Designing a minibinder against a Jatrophihabitans anti-sigma factor antagonist

A glycine sits partway along one helix of the target, the anti-sigma factor antagonist from Jatrophihabitans. It has no side chain, and around it lie greasy leucines and isoleucines, small polar residues and scattered charges. The binder is a helical protein of 80 residues. Nothing here is measured in a lab: every structure is modelled, and every outcome is a computed prediction.

Target sequence: MSSLSLSARRENGTAVLSLDGELDLATVPALRDTALAELGEPGTATLVLDLARLTFLDSTGIGCWIELRNHAEGAGKELALRAVPAAARRTVTIAGLAPVFGIDAS

Starting binder: MSRRERIRRRYIERLRRLLEEALEEGEDADELEERFEEEIRRAVRAAQRASEEDRRAFLRAYGEMTRILLEFLRELRRRQ

Structure prediction before any mutation:
Amino acid sequence: MSSLSLSARRENGTAVLSLDGELDLATVPALRDTALAELGEPGTATLVLDLARLTFLDSTGIGCWIELRNHAEGAGKELALRAVPAAARRTVTIAGLAPVFGIDAS
Amino acid sequence: MSRRERIRRRYIERLRRLLEEALEEGEDADELEERFEEEIRRAVRAAQRASEEDRRAFLRAYGEMTRILLEFLRELRRRQ
């Protein structure tokens, strides 16, 4: 059974949401709801997803990040990824989407 | 209707057909996830050969497709 733990902290206009575990069809709803709430806070200009502890990622997870990025852009805000682990980098690269998130394969 | 909107609508209509077929065939969540991944892989390959404007339209559609998939599964879960 896949699981995902989320923790949030705020530093000025930046909200940092740390993902611990697996991001797939079963766990994406929790990320989506939490991230949209953070992006909805008036004082938030940037939402950072801290991926240091992410252990699994699939097309649904990538799609969620794209949805959140589109939402942030429409609200005049920014979504950024931090500490992208090798496994997630490989998944995004195999999907052909590394440039979308500024992920360097080199 | 703009080119961006036509591209977006095409992807969304494709997704809706995929969901309808899955429902009709009684597919479980794993089978649906496989269909979604295949559709996304095909769409990404096409978008890589497209103009920058068309790639951006695809990315907006991808986000919306993901939202629609999640809403579909939530509704399916409620019915079961």

1. True or false: the V44I+L70D mutant and the starting design bind about equally? False; predicted binding is far worse, and the model cannot place the mutant reliably. The binder's Val44 originally rests on target Ala95, and its Leu70 on target Val28 and Pro29. A charged aspartate seems ill suited to that nonpolar pair, though the bulkier isoleucine may also contribute.

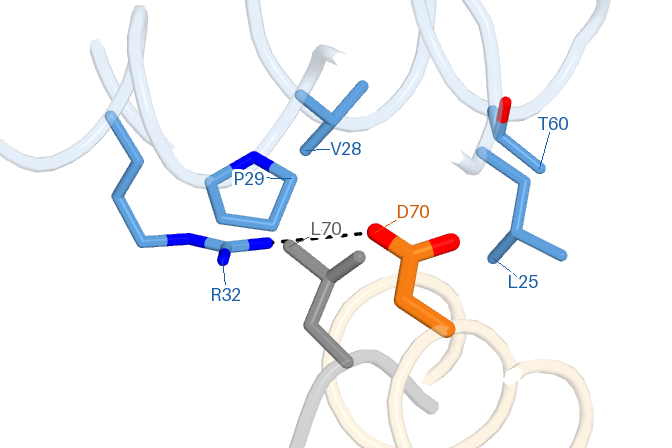
L70D near target Val28, Pro29 and Arg32, with the old side chain gray, the new one orange and target residues blue. The close-ups each come from a single predicted structure, whose polar contacts are dashed; the discussion ignores those that don't recur across predictions.

2. Is the binder improved by E38R? It appears not; predicted binding stays about the same. Neither glutamate nor arginine at this spot on the binder's second helix holds a lasting contact with the target, which probably explains why the charge reversal matters so little. The swap is not kept.

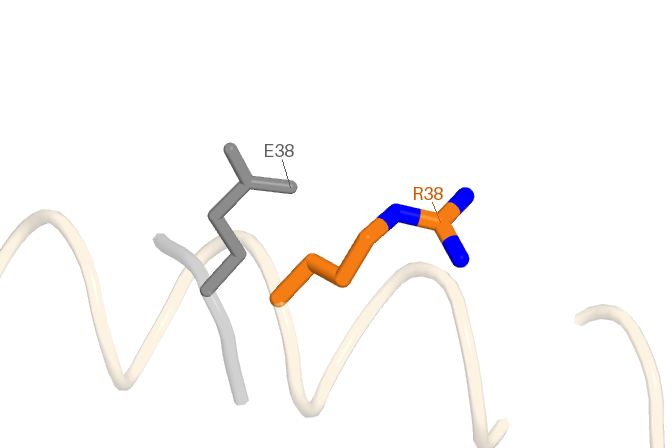
E38R, with no target residue near enough to draw.

3. Would L70V disrupt binding? No, predicted binding looks undisturbed. The shorter valine gives up target Val28, keeps Pro29 and picks up Arg32. Elsewhere, binder Thr66 gains a contact with target Cys64, while binder Glu33 comes near the like-charged target Asp24. These gains and losses may cancel, and the starting design remains the best design so far.

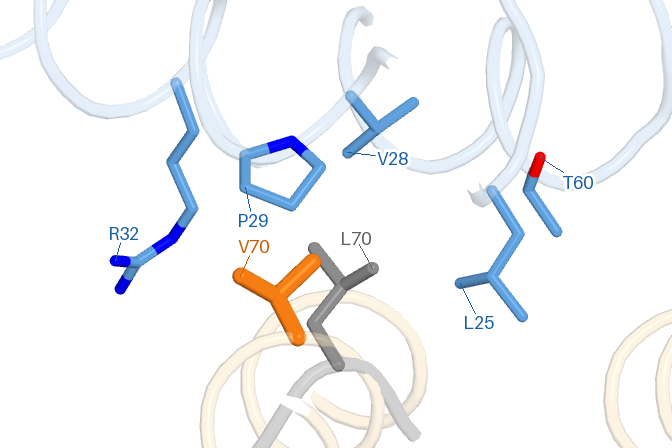
L70V beside target Val28, Pro29 and Arg32.

4. Does F36I+R60M improve the fit at the interface? No, computed binding falls sharply, with no dependable arrangement of the two chains. In the starting design, binder Phe36 lies against target Thr60, and binder Arg60 forms a salt bridge with target Glu73. The mutant gives up both a broad ring and a positive charge, so neither loss can be singled out.

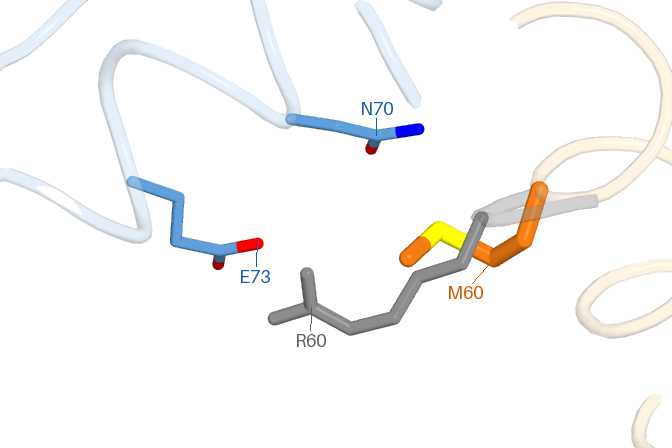
R60M near target Asn70 and Glu73.

5. How does Y62S stack up against the best design so far? It is predicted to fall far behind, with no settled docking. The binder's Tyr62 hydrogen-bonds to the backbone of target Ser59 and covers target Ile62, Gly63 and Ile66. Serine keeps a hydroxyl, but it is probably too short to reach that backbone or fill the space the ring occupies.

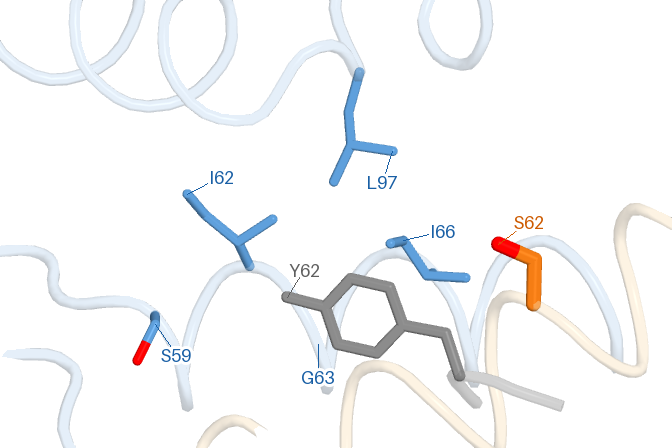
Y62S facing target Ser59, Ile62, Gly63 and Ile66.

6. Is it true that L69Q+L70A binds about as well as the best design so far? No, the modelled binding is much weaker and the mutant's position uncertain. Binder Leu69 normally meets target Leu25, while binder Leu70 covers target Val28 and Pro29. Making one leucine polar and trimming the other plausibly leaves this hydrophobic patch poorly covered.

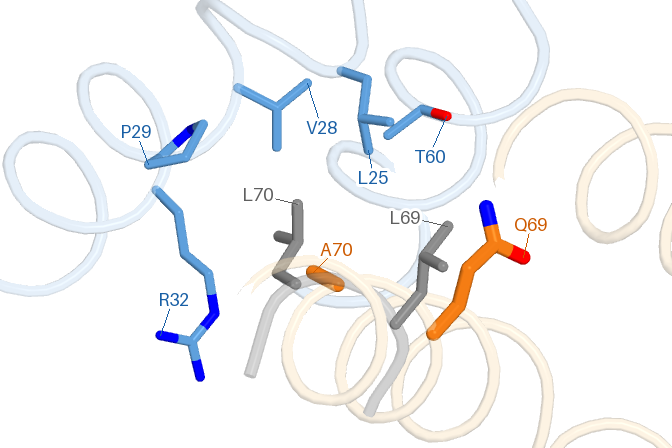
L69Q+L70A laid onto the earlier design's pose, near target Leu25, Val28 and Pro29.

7. Is G63S an improvement? It appears not; predicted binding worsens greatly. The binder's own Gly63 just grazes target Gly63, Ile66, Glu67 and Asn70. Serine presses on Ile66 and Glu67, and the salt bridge from binder Arg60 to target Glu73 disappears. The helices may approach so closely here that even a small side chain gets in the way.

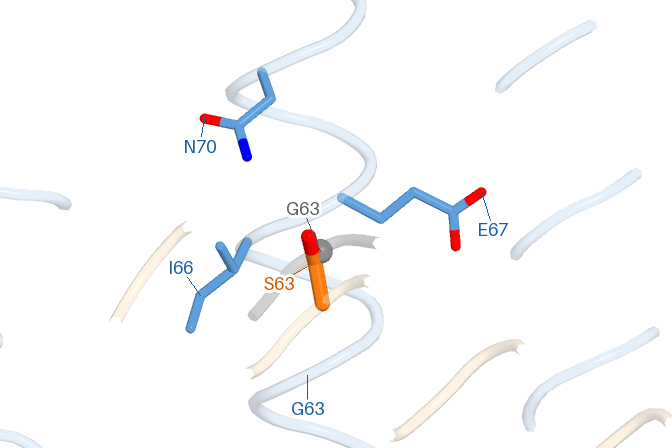
G63S opposite target Gly63, Ile66, Glu67 and Asn70.

8. Would T66L+R67K disrupt binding? Yes, severely in the prediction, which yields no trustworthy complex. Binder Thr66 starts out against target Gly63, and binder Arg67 along target Glu67. Lysine keeps the charge, whereas leucine adds bulk right by the target's backbone. Crowding is a reasonable guess, but this pair alone cannot separate the two effects.

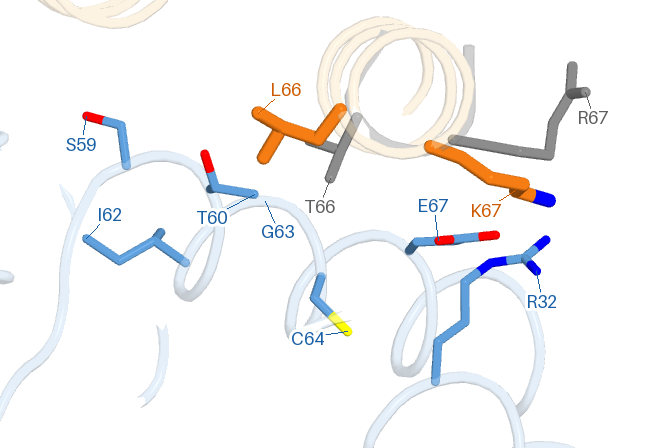
T66L+R67K laid onto the earlier design's pose, near target Arg32, Gly63, Cys64 and Glu67.

9. Does E37Y+V44T make the surfaces more complementary? No, computed binding drops steeply, and the binder finds no clear seat. Binder Glu37 touches target Ser59 and sits near the like-charged target Asp58. Tyrosine would remove that repulsion but brings a large ring, while threonine puts a hydroxyl where binder Val44 meets the nonpolar target Ala95. Either could be responsible.

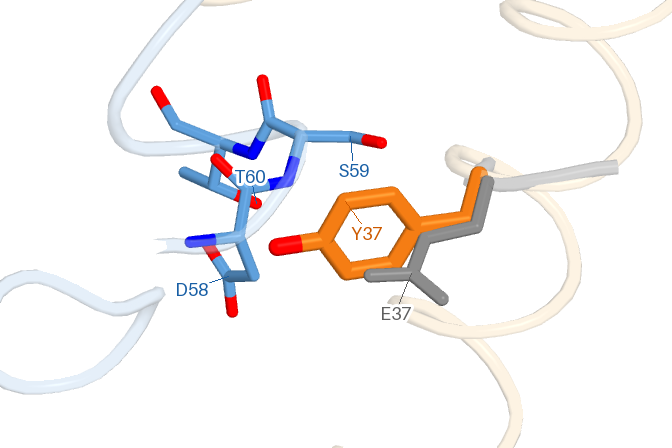
E37Y laid onto the earlier design's pose, beside target Asp58, Ser59 and Thr60.

10. How does T66S compare with the best design so far? It trails by a wide margin in the prediction. Serine at binder position 66 still touches target Gly63, just as threonine does, so the contacts do not explain the drop. Threonine's extra methyl group may be needed for a snug fit.

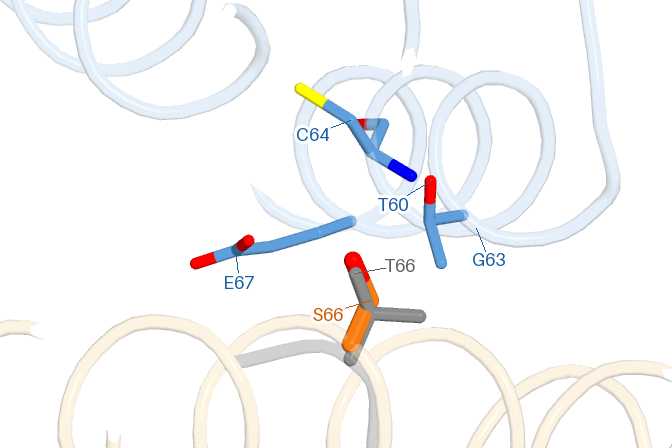
T66S near target Thr60, Gly63 and Cys64.

11. True or false: T66L and the best design so far bind about equally? False; the mutant is predicted to bind far worse and cannot be docked with any certainty. Leucine alone is thus enough to account for the result of mutant 8. With both a smaller and a larger side chain faring badly, the space over target Gly63 seems closely matched to threonine.

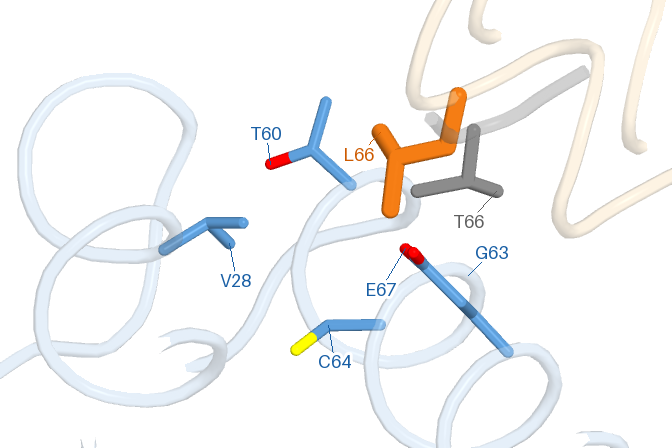
T66L near target Val28, Thr60, Gly63 and Cys64.

12. Is the binder improved by Y62D+R67A? It appears not; modelled binding is far poorer, with no reliable placement. Aspartate puts a short, charged group where the binder's tyrosine covers target Ile62, Gly63 and Ile66, and alanine lacks arginine's reach toward target Glu67. Given Y62S, losing the ring may suffice, though the alanine's share is unknown.

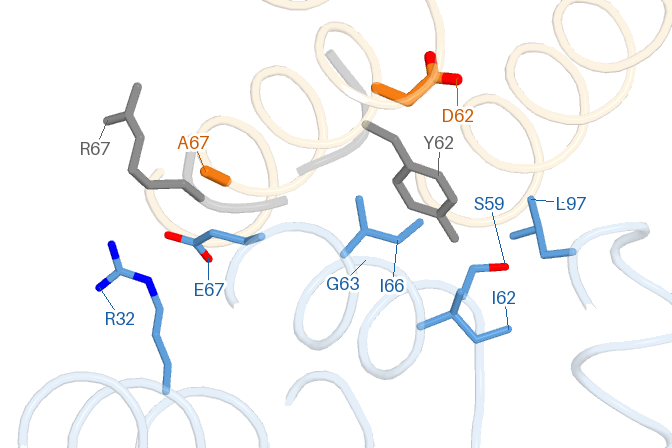
Y62D+R67A laid onto the earlier design's pose, near target Ser59, Ile62, Ile66 and Glu67.

13. Would I40T+R67K disturb binding? Yes, predicted binding suffers badly. Binder Ile40 only brushes target Ser59, while threonine sits more firmly against it. Lysine at binder position 67 loses the contact with target Glu67 and lies near the positive target Arg32, and the bridge from binder Arg60 to target Glu73 opens. The lost contacts or a more polar position 40 could be the cause; neither swap is tested alone.

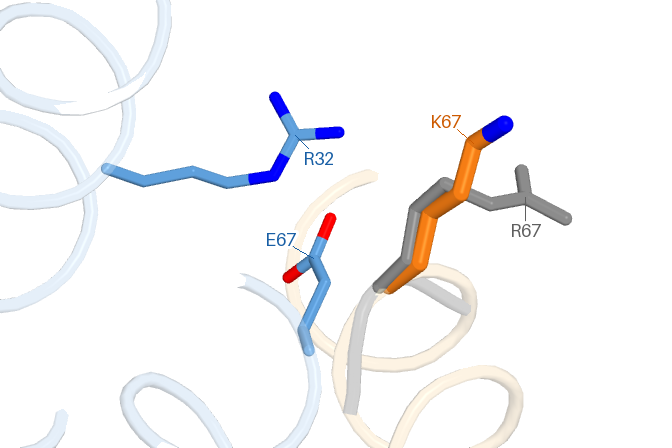
R67K with target Arg32 and Glu67.

14. Does V44T+L70R improve complementarity? No, computed binding is much worse, and no convincing complex emerges. Threonine again brings polarity to the contact with target Ala95. Arginine replaces the binder's leucine over target Val28 and Pro29, where it could also be repelled by target Arg32. Both are plausible costs, and the starting design still stands.

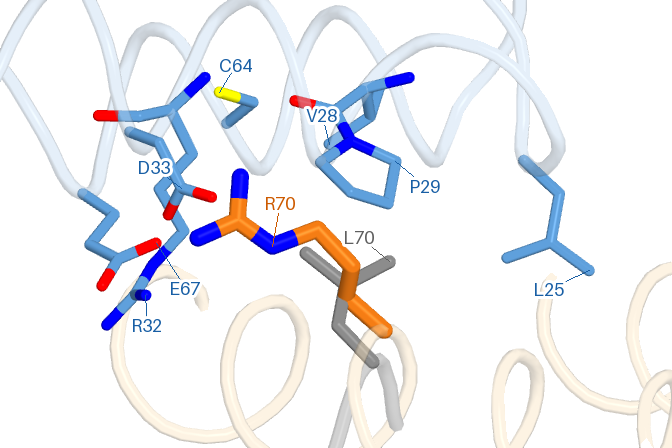
L70R laid onto the earlier design's pose, near target Val28, Pro29, Arg32 and Asp33.

15. How does R55F stack up against the best design so far? It comes out ahead in predicted binding. Arg55, on the binder's third helix, has no stable target contact, but phenylalanine settles onto target Leu97 and Val100, probably burying more hydrophobic surface. Binder Glu37 also no longer sits close to target Asp58. The bridge from binder Arg60 to target Glu73 is lost, so it seems dispensable. R55F is carried forward.

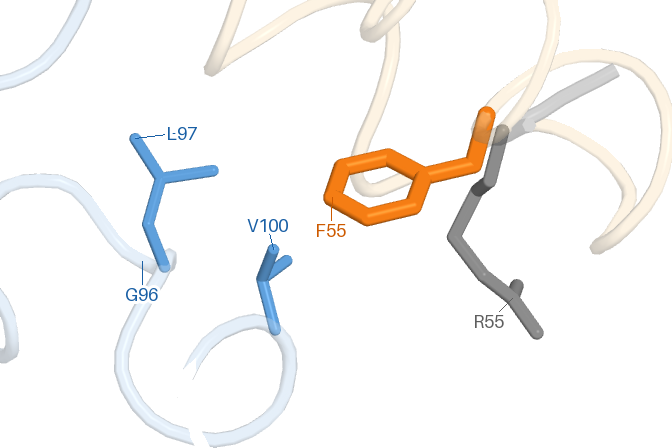
R55F beside target Gly96, Leu97 and Val100.

16. True or false: adding E24R+L70V leaves binding about level with the best design so far? False; the mutant is predicted to bind better. Position 24, on the binder's first helix, makes no regular target contact before or after. Valine again trades target Val28 for Arg32 while keeping Pro29. Binder Thr66 gains target Cys64, binder Arg60 regains its bridge to target Glu73, and binder Tyr62 loses a contact with target Leu97. L70V alone is neutral in the starting design, so neither swap can claim the gain by itself. Both are kept.

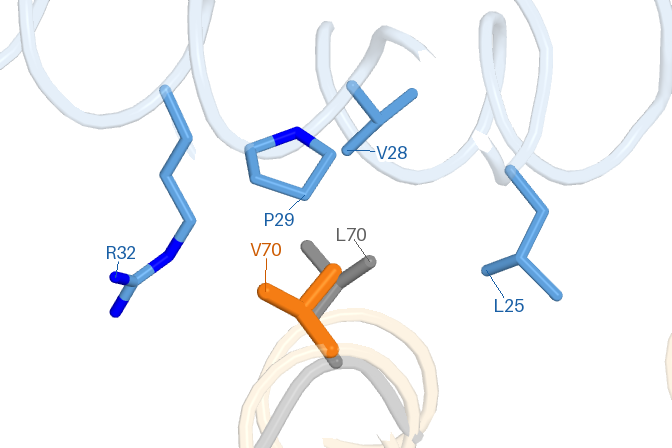
L70V near target Leu25, Val28, Pro29 and Arg32.

The best design overall carries E24R+R55F+L70V. It is predicted to bind better than the starting design, and its interface is modelled with confidence.

Final binder: MSRRERIRRRYIERLRRLLEEALREGEDADELEERFEEEIRRAVRAAQRASEEDFRAFLRAYGEMTRILVEFLRELRRRQ

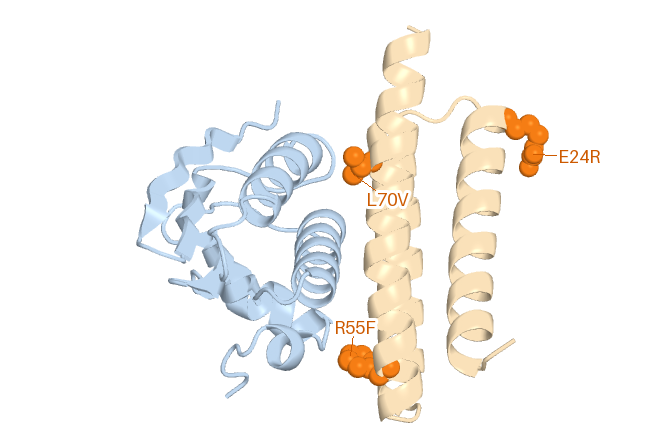
The whole final complex, with the target pale blue, the binder pale orange and the side chains that differ from the start as orange spheres.

What does this target want from a binder? The predictions favor a helix fitted closely over target Gly63. On the binder, that means tyrosine at 62 to cover target Ile62 and Ile66 and hydrogen-bond to the Ser59 backbone, glycine at 63, and threonine at 66. They also favor nonpolar cover on either side: binder Phe55 and Leu59 at the target's Leu97 and Val100 patch, binder Leu69 and Leu73 on target Leu25, and valine or leucine at binder position 70 against target Pro29.

Polar contacts line the edges of the final model. Binder Arg60, Glu71 and Arg74 pair with target Glu73, Arg32 and Asp33 respectively, while binder Glu37 hydrogen-bonds to target Ser59 and binder Gln48 to the backbone of target Gly96. None of these is shown to be essential.

The predictions argue against shrinking binder Tyr62, enlarging binder Gly63 or resizing binder Thr66. Charge at binder position 70 and changes to binder Phe36, Ile40, Val44, Arg67 or Leu69 also look risky, though that evidence comes only from paired swaps.